# Mutating a nanobody against a mannose-6-phosphate isomerase domain protein

The target is a mannose-6-phosphate isomerase type II C-terminal domain-containing protein.

Target sequence: MEYNVKYNFFSLNEKKLDHEIYNRPWGYYKTTFLNNKTRAKIIKILPKGELSLQEHKKREEHWVIIKGSGEATIGESIKKVYAGDYVFIPKGCKHKISNESPDETLMVSEVQLGEYFGEDDIIRYKDIYGRV

Starting nanobody sequence: QVQLQESGGGLVQAGGSLRLSCAAAGRTFSTYVMGWFRQAPGKEREFVGTMLWNSDTAYYADSVKGRFIISRDNAKNTVYLQMNSLKPEDTAVYYCAAGYISSRREENWDYWGQGTQVTVSS

Backbone model:
Amino acid sequence: MEYNVKYNFFSLNEKKLDHEIYNRPWGYYKTTFLNNKTRAKIIKILPKGELSLQEHKKREEHWVIIKGSGEATIGESIKKVYAGDYVFIPKGCKHKISNESPDETLMVSEVQLGEYFGEDDIIRYKDIYGRV
Amino acid sequence: QVQLQESGGGLVQAGGSLRLSCAAAGRTFSTYVMGWFRQAPGKEREFVGTMLWNSDTAYYADSVKGRFIISRDNAKNTVYLQMNSLKPEDTAVYYCAAGYISSRREENWDYWGQGTQVTVSS
Repeated sequence: MEYNVKYNFFSLNEKKLDHEIYNRPWGYYKTTFLNNKTRAKIIKILPKGELSLQEHKKREEHWVIIKGSGEATIGESIKKVYAGDYVFIPKGCKHKISNESPDETLMVSEVQLGEYFGEDDIIRYKDIYGRV
Repeated sequence: QVQLQESGGGLVQAGGSLRLSCAAAGRTFSTYVMGWFRQAPGKEREFVGTMLWNSDTAYYADSVKGRFIISRDNAKNTVYLQMNSLKPEDTAVYYCAAGYISSRREENWDYWGQGTQVTVSS
């Protein structure tokens, strides 16, 4: 059998990336893929960093813990997570992640799936950094 | 807030096959990651396999890979464990689990069924 397979990545409707690193009080992130239905990010949470409790109605999120460990809140479920763990966040589900380590960065790969990723779909409930 | 009920356990000869079902009441499977665990007499509960979110893809423990197949029917809110080429060491109570985290660690799962006994005779 002979393999003559060509793939066209442009058929994914991929959008241009700005290649920027976005700083936040808890750490930083970079978008690594974007189209109309998907946004992928690498997120780095500095020691003792904590993201706000938030929800989104128009997208679901999928996390893989790449490095470090932390605490994930999904609805009423609060669990320790470690490198290699997969976390599913359904649409409309309250969630956050925190890094309780005093000296190690928590690294997360995040994939958002849905029809809309705008900031006006974000509801924040608790923000220790004052953004609510 | 999902209730899980396993069924389909029983006595089977070595080399045989058995299909377990896990029916969910309450929220639908699309809300959760689903997994299977088992506990043999005198042993800790051990991971059997998990199904990736909204996908036909599953991960398995090495001891069952190639013999066990996880599948689901979203319309019936049911996940299945097809067990083939059964061995006496597969004898255990089999548990269905649900949660938001796919992990081999039982403490990361939020909801559990009561279990169903599988006995594989020589």

All structures here are computer models, and every effect on binding is predicted from them rather than measured.

## Design 1: V to I at position 33, R to E at position 105

In the starting nanobody, our first baseline, V33 in CDR1 rests against target Y86. R105 in CDR3 lies against target Y82 and forms a salt bridge with target D85. If this pair of mutations is tested, it should come out behind the baseline.

The variant has no reliable modelled pose. A likely cause is that glutamate puts a negative charge beside target D85, although the extra bulk at position 33 may contribute.

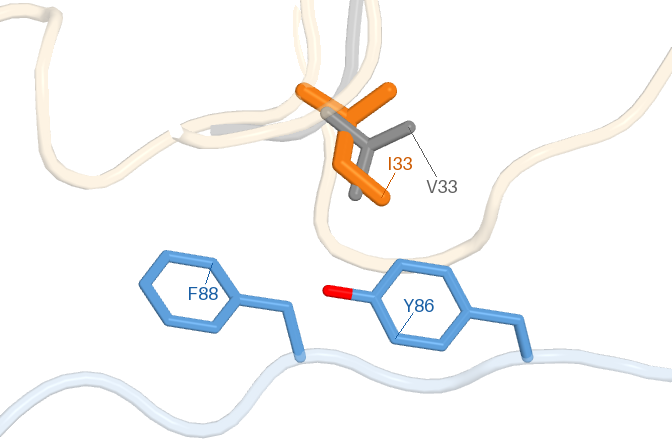
Close-up of V to I at position 33, with the old side chain gray, the new one orange, and target Y86 and F88 blue. Each close-up shows one of several predicted models, with close polar atoms joined by dashes; some don't hold up in repeat predictions, and the text doesn't count them.

## Design 2: Y to R at position 100, I to P at position 101

In CDR3, Y100 touches target I74, S77 and P90, and its backbone hydrogen-bonds to that of target F88. Binder I101 sits among target I74, K79, V81, D85 and V87. This variant is predicted to bind far less tightly than the baseline.

Its placement is uncertain. Arginine brings charge to a largely nonpolar patch, and proline may distort the backbone lying along the target strand. Either could explain the loss.

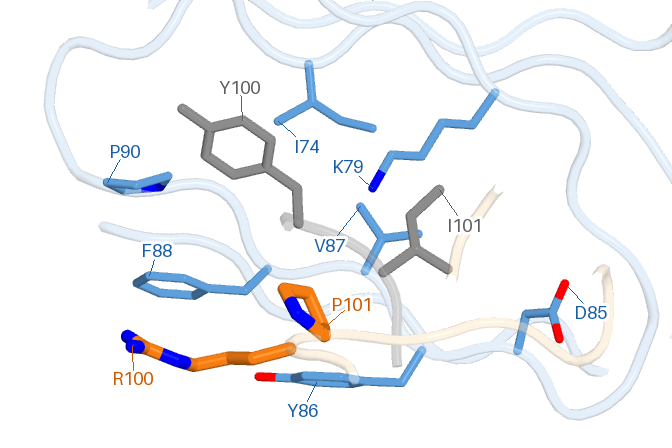
Y to R at position 100 and I to P at position 101, with target I74, K79, D85, Y86, V87, F88 and P90.

## Design 3: S to A at position 30, Y to R at position 100

S30 in CDR1 only grazes target F88, whereas binder Y100 covers target I74, S77 and P90. Introducing these mutations sharply decreases predicted affinity.

No dependable pose emerges. Since the serine makes so little contact, losing the tyrosine is the likelier cause.

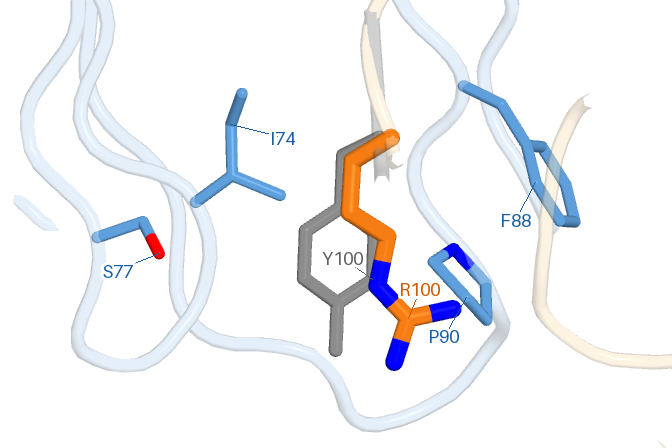
Y to R at position 100, with target I74, S77, F88 and P90.

## Design 4: W to N at position 53, E to W at position 107

W53 in CDR2 lies against target E60, H62, F88 and L113. E107 in CDR3 hydrogen-bonds through its backbone to target K79. Should the binder carry both mutations, its affinity is expected to fall steeply.

The new contacts cannot be assigned. Asparagine offers much less packing surface than tryptophan, while a bulky ring at position 107 may disturb CDR3. We cannot separate these effects.

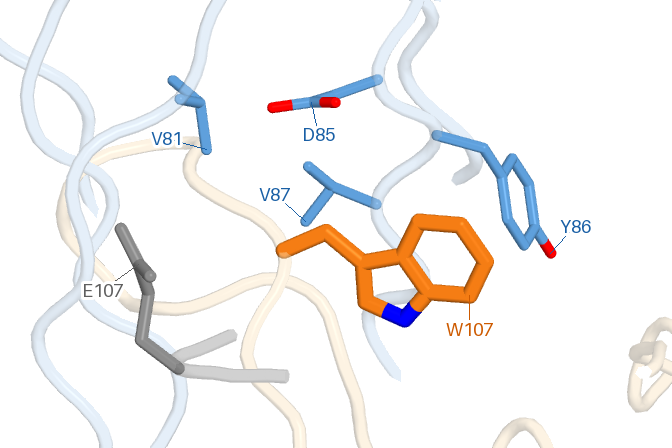
E to W at position 107, laid onto the earlier design's pose, with target V81, D85, Y86 and V87.

## Design 5: Y to T at position 100, I to T at position 101

Together, binder Y100 and I101 cover nonpolar target residues including I74, V81, V87 and P90. With two threonines in place, the target is predicted to be engaged far worse than by the baseline.

The model gives no trustworthy pose. Threonine is branched like isoleucine, but probably too short and polar to cover this surface.

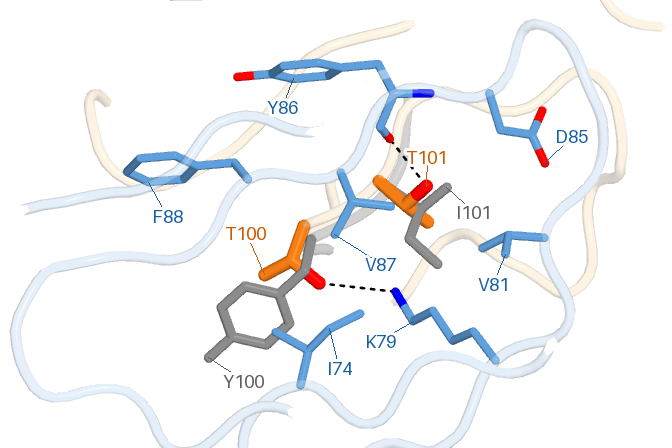
Y to T at position 100 and I to T at position 101, with target I74, K79, V81, D85, Y86, V87 and F88.

## Design 6: Y to F at position 32

Y32 in CDR1 only brushes target F88. Removing its hydroxyl leaves predicted binding about where it was.

Phenylalanine makes the same glancing contact, suggesting that the hydroxyl matters little. The starting design remains the baseline.

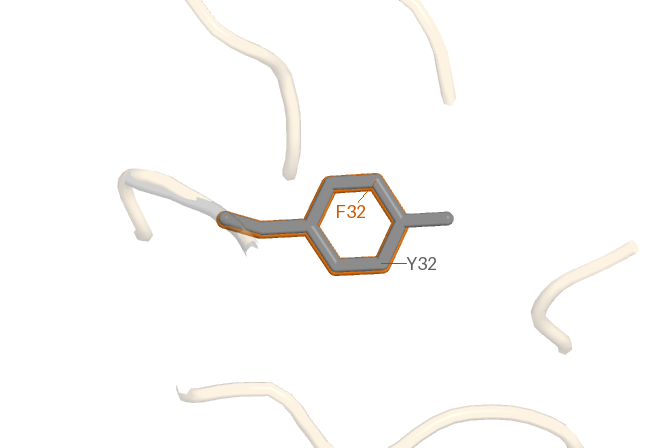
Y to F at position 32, with no target residue near enough to draw.

## Design 7: S to V at position 102, D to V at position 110

S102 in CDR3 rests on target Y86, and their backbones are hydrogen-bonded. Binder D110 makes a hydrogen bond to target S77 and a salt bridge with target K79. If tested, this design should come out far behind the baseline.

Its pose is unresolved. Valine cannot replace the aspartate's polar interactions, and its branching may crowd target Y86 at position 102. Either change could be responsible.

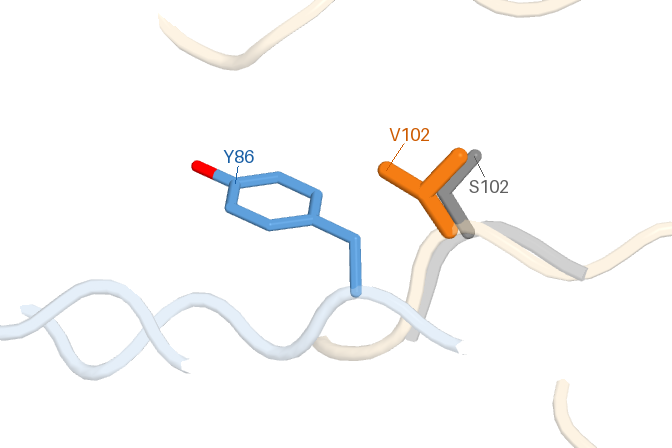
S to V at position 102, with target Y86.

## Design 8: S to P at position 102

Here binder S102, the backbone partner of target Y86, changes alone. The proline variant is expected to bind much less tightly than the baseline.

The model cannot place it with confidence. Proline lacks an amide hydrogen and restricts backbone geometry, so it probably breaks the pairing with the target strand.

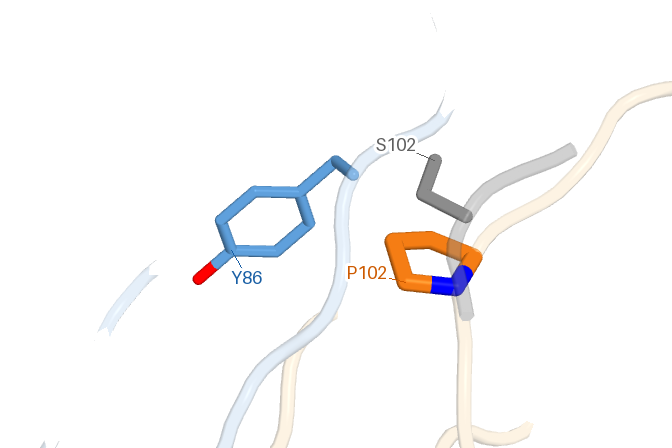
S to P at position 102, with target Y86.

## Design 9: F to L at position 29, S to A at position 102

F29 in CDR1 has no consistent target contact, while binder S102 pairs with target Y86. Introducing these mutations increases predicted affinity, and this design becomes the baseline.

Binder A102 keeps both the backbone bond and the packing, and L29 still makes no lasting contact. A small nonpolar methyl may suit the target's aromatic ring better than serine does, but leucine could also help by adjusting CDR1.

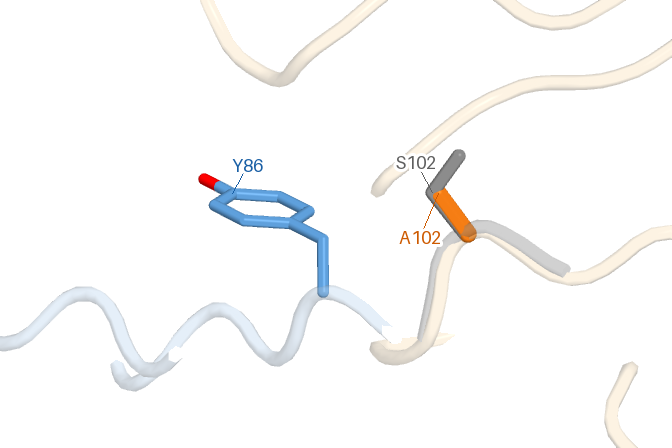
S to A at position 102, with target Y86.

## Design 10: Y to R at position 100, S to A at position 103

Binder Y100 sits against target I74, S77 and P90, while binder S103 scarcely reaches target D85. Should the binder carry these mutations, its predicted affinity will fall far below the baseline's.

No reliable pose is found. Arginine at position 100 has now fared badly with three different partners, which points to it as the shared cause.

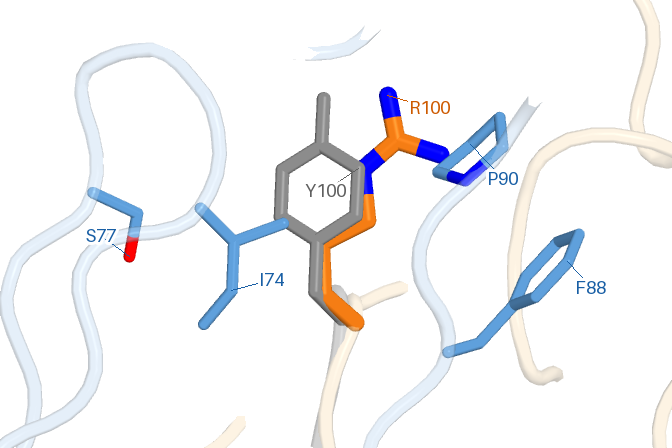
Y to R at position 100, with target I74, S77, F88 and P90.

## Design 11: Y to F at position 32, R to P at position 104

Binder Y32 skims target F88, and R104 in CDR3 has no stable target partner. With both mutations in place, predicted engagement is better than the baseline's, and both are carried forward.

Neither new residue adds a contact, but binder I101 regains the packing on target V81 seen in the starting design. Since the position 32 mutation was neutral in design 6, proline is the likelier contributor, perhaps by stiffening the loop in a useful shape.

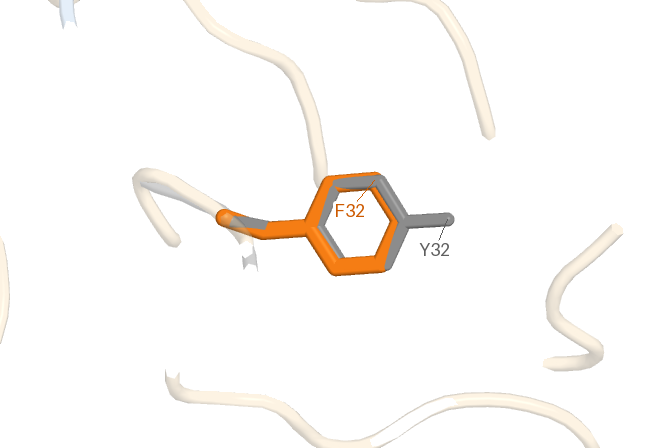
Y to F at position 32, with no target residue close enough to show.

## Design 12: V to I at position 33, Y to M at position 100

Binder V33 touches target Y86. Binder Y100 touches target I74, S77 and P90 and pairs with the F88 backbone. These mutations push predicted binding sharply downward.

Binder I33 now reaches target F88 as well as Y86. Binder M100 keeps the backbone bond and touches target I74, F88 and P90, but loses S77. A flexible chain may be a poor substitute for a flat ring, though isoleucine, also present in design 1, may share the blame.

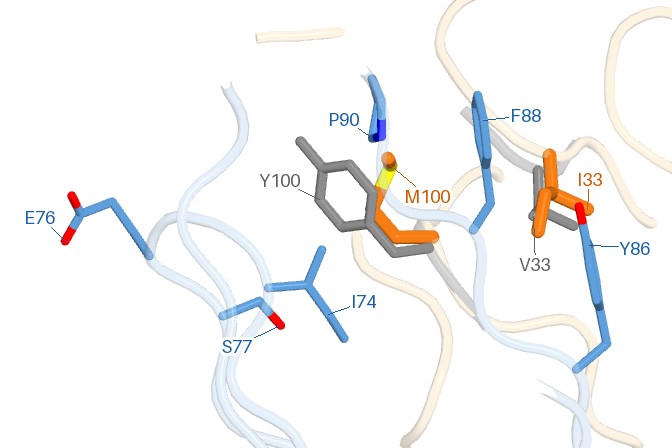
V to I at position 33 and Y to M at position 100, with target I74, E76, S77, Y86, F88 and P90.

## Design 13: R to Y at position 105

Binder R105 lies against target Y82 and pairs its charge with target D85. If this mutation is tested, it should come out far behind the baseline.

The tyrosine holds neither contact. Binder I101 also loses target I74 and V81, and binder N108 loses its hydrogen bond to the target K80 backbone, although binder W53 gains packing on target E60. The arginine therefore seems to anchor the surrounding loop.

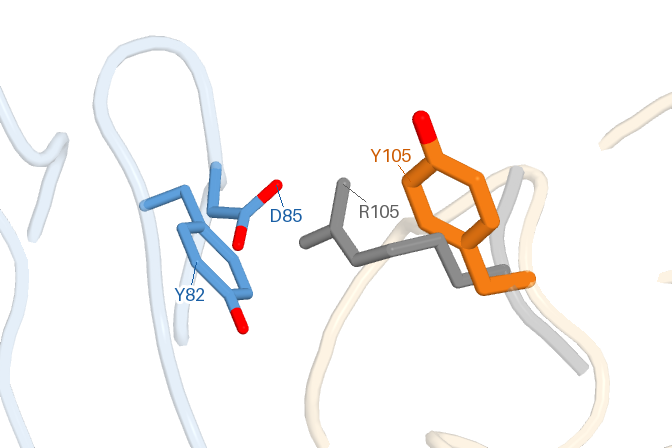
R to Y at position 105, with target Y82 and D85.

## Design 14: D to G at position 56

D56 in CDR2 makes no persistent target contact. The glycine variant is predicted to bind more tightly than the baseline, and replaces it.

Glycine makes no regular contact either, and binder W53 loses its packing against target H62 and Y86. The contacts do not explain the gain; a change in loop flexibility or charge might.

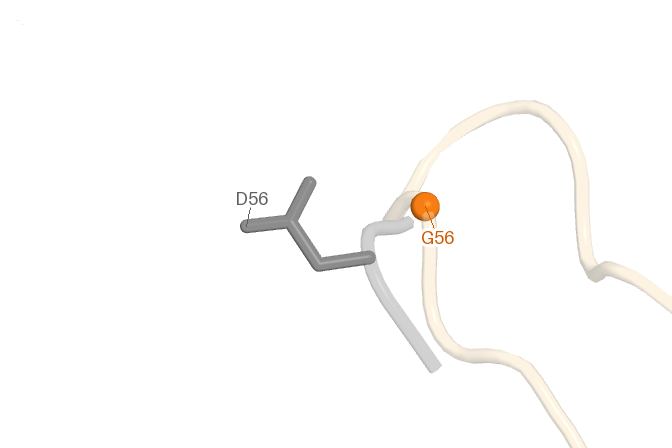
D to G at position 56, with no target residue near enough to draw.

## Design 15: A to G at position 102, Y to F at position 111

Binder A102 packs and pairs with target Y86, and Y111 in CDR3 hydrogen-bonds to target E76. Introducing these mutations decreases predicted affinity, so the baseline stands.

Binder G102 keeps the backbone bond but loses the packing. Target E76 loses both the hydrogen bond and its salt bridge with binder R27. The missing methyl and the missing hydroxyl are both plausible causes.

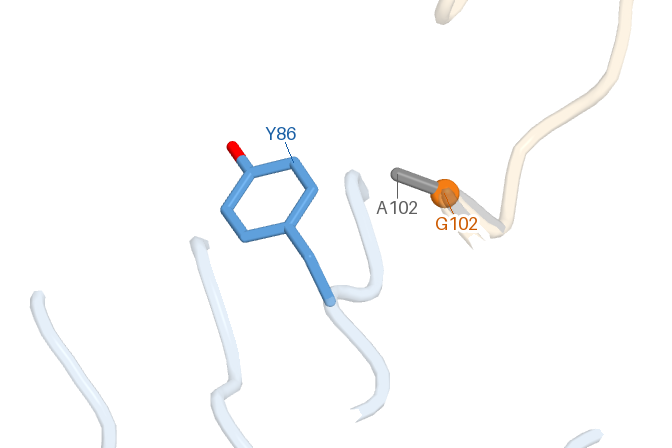
A to G at position 102, with target Y86.

## The final design

The best design is design 14, predicted to bind far better than the start, with a confidently modelled interface. It carries F to L at position 29, Y to F at position 32, D to G at position 56, S to A at position 102 and R to P at position 104.

Final sequence: QVQLQESGGGLVQAGGSLRLSCAAAGRTLSTFVMGWFRQAPGKEREFVGTMLWNSGTAYYADSVKGRFIISRDNAKNTVYLQMNSLKPEDTAVYYCAAGYIASPREENWDYWGQGTQVTVSS

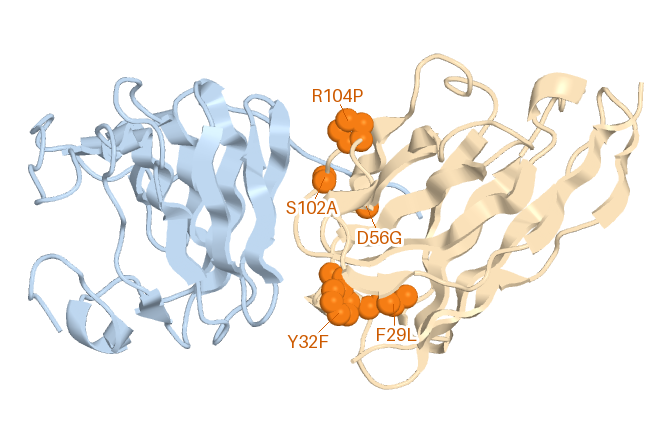
The final complex, with the target pale blue, the binder pale orange, and side chains that differ from the start as orange spheres.

## What this target wants from a binder

The predictions favor a CDR3 whose backbone pairs with target F88 and Y86 through positions 100 and 102. They favor aromatic tyrosine at 100, nonpolar isoleucine at 101, a small side chain such as alanine at 102, and arginine at 105 facing target D85.

Around this core, the preferred design keeps binder D110 against target S77 and K79, and binder R27 and Y111 against target E76. Away from direct contact, the predictions favor glycine at binder position 56 and probably proline at 104.

They argue most directly against proline at 102 and tyrosine at 105. Paired mutations also suggest avoiding arginine, threonine or methionine at 100, proline or threonine at 101, valine or glycine at 102, a negative charge at 105, and loss of the polar groups at 110 and 111.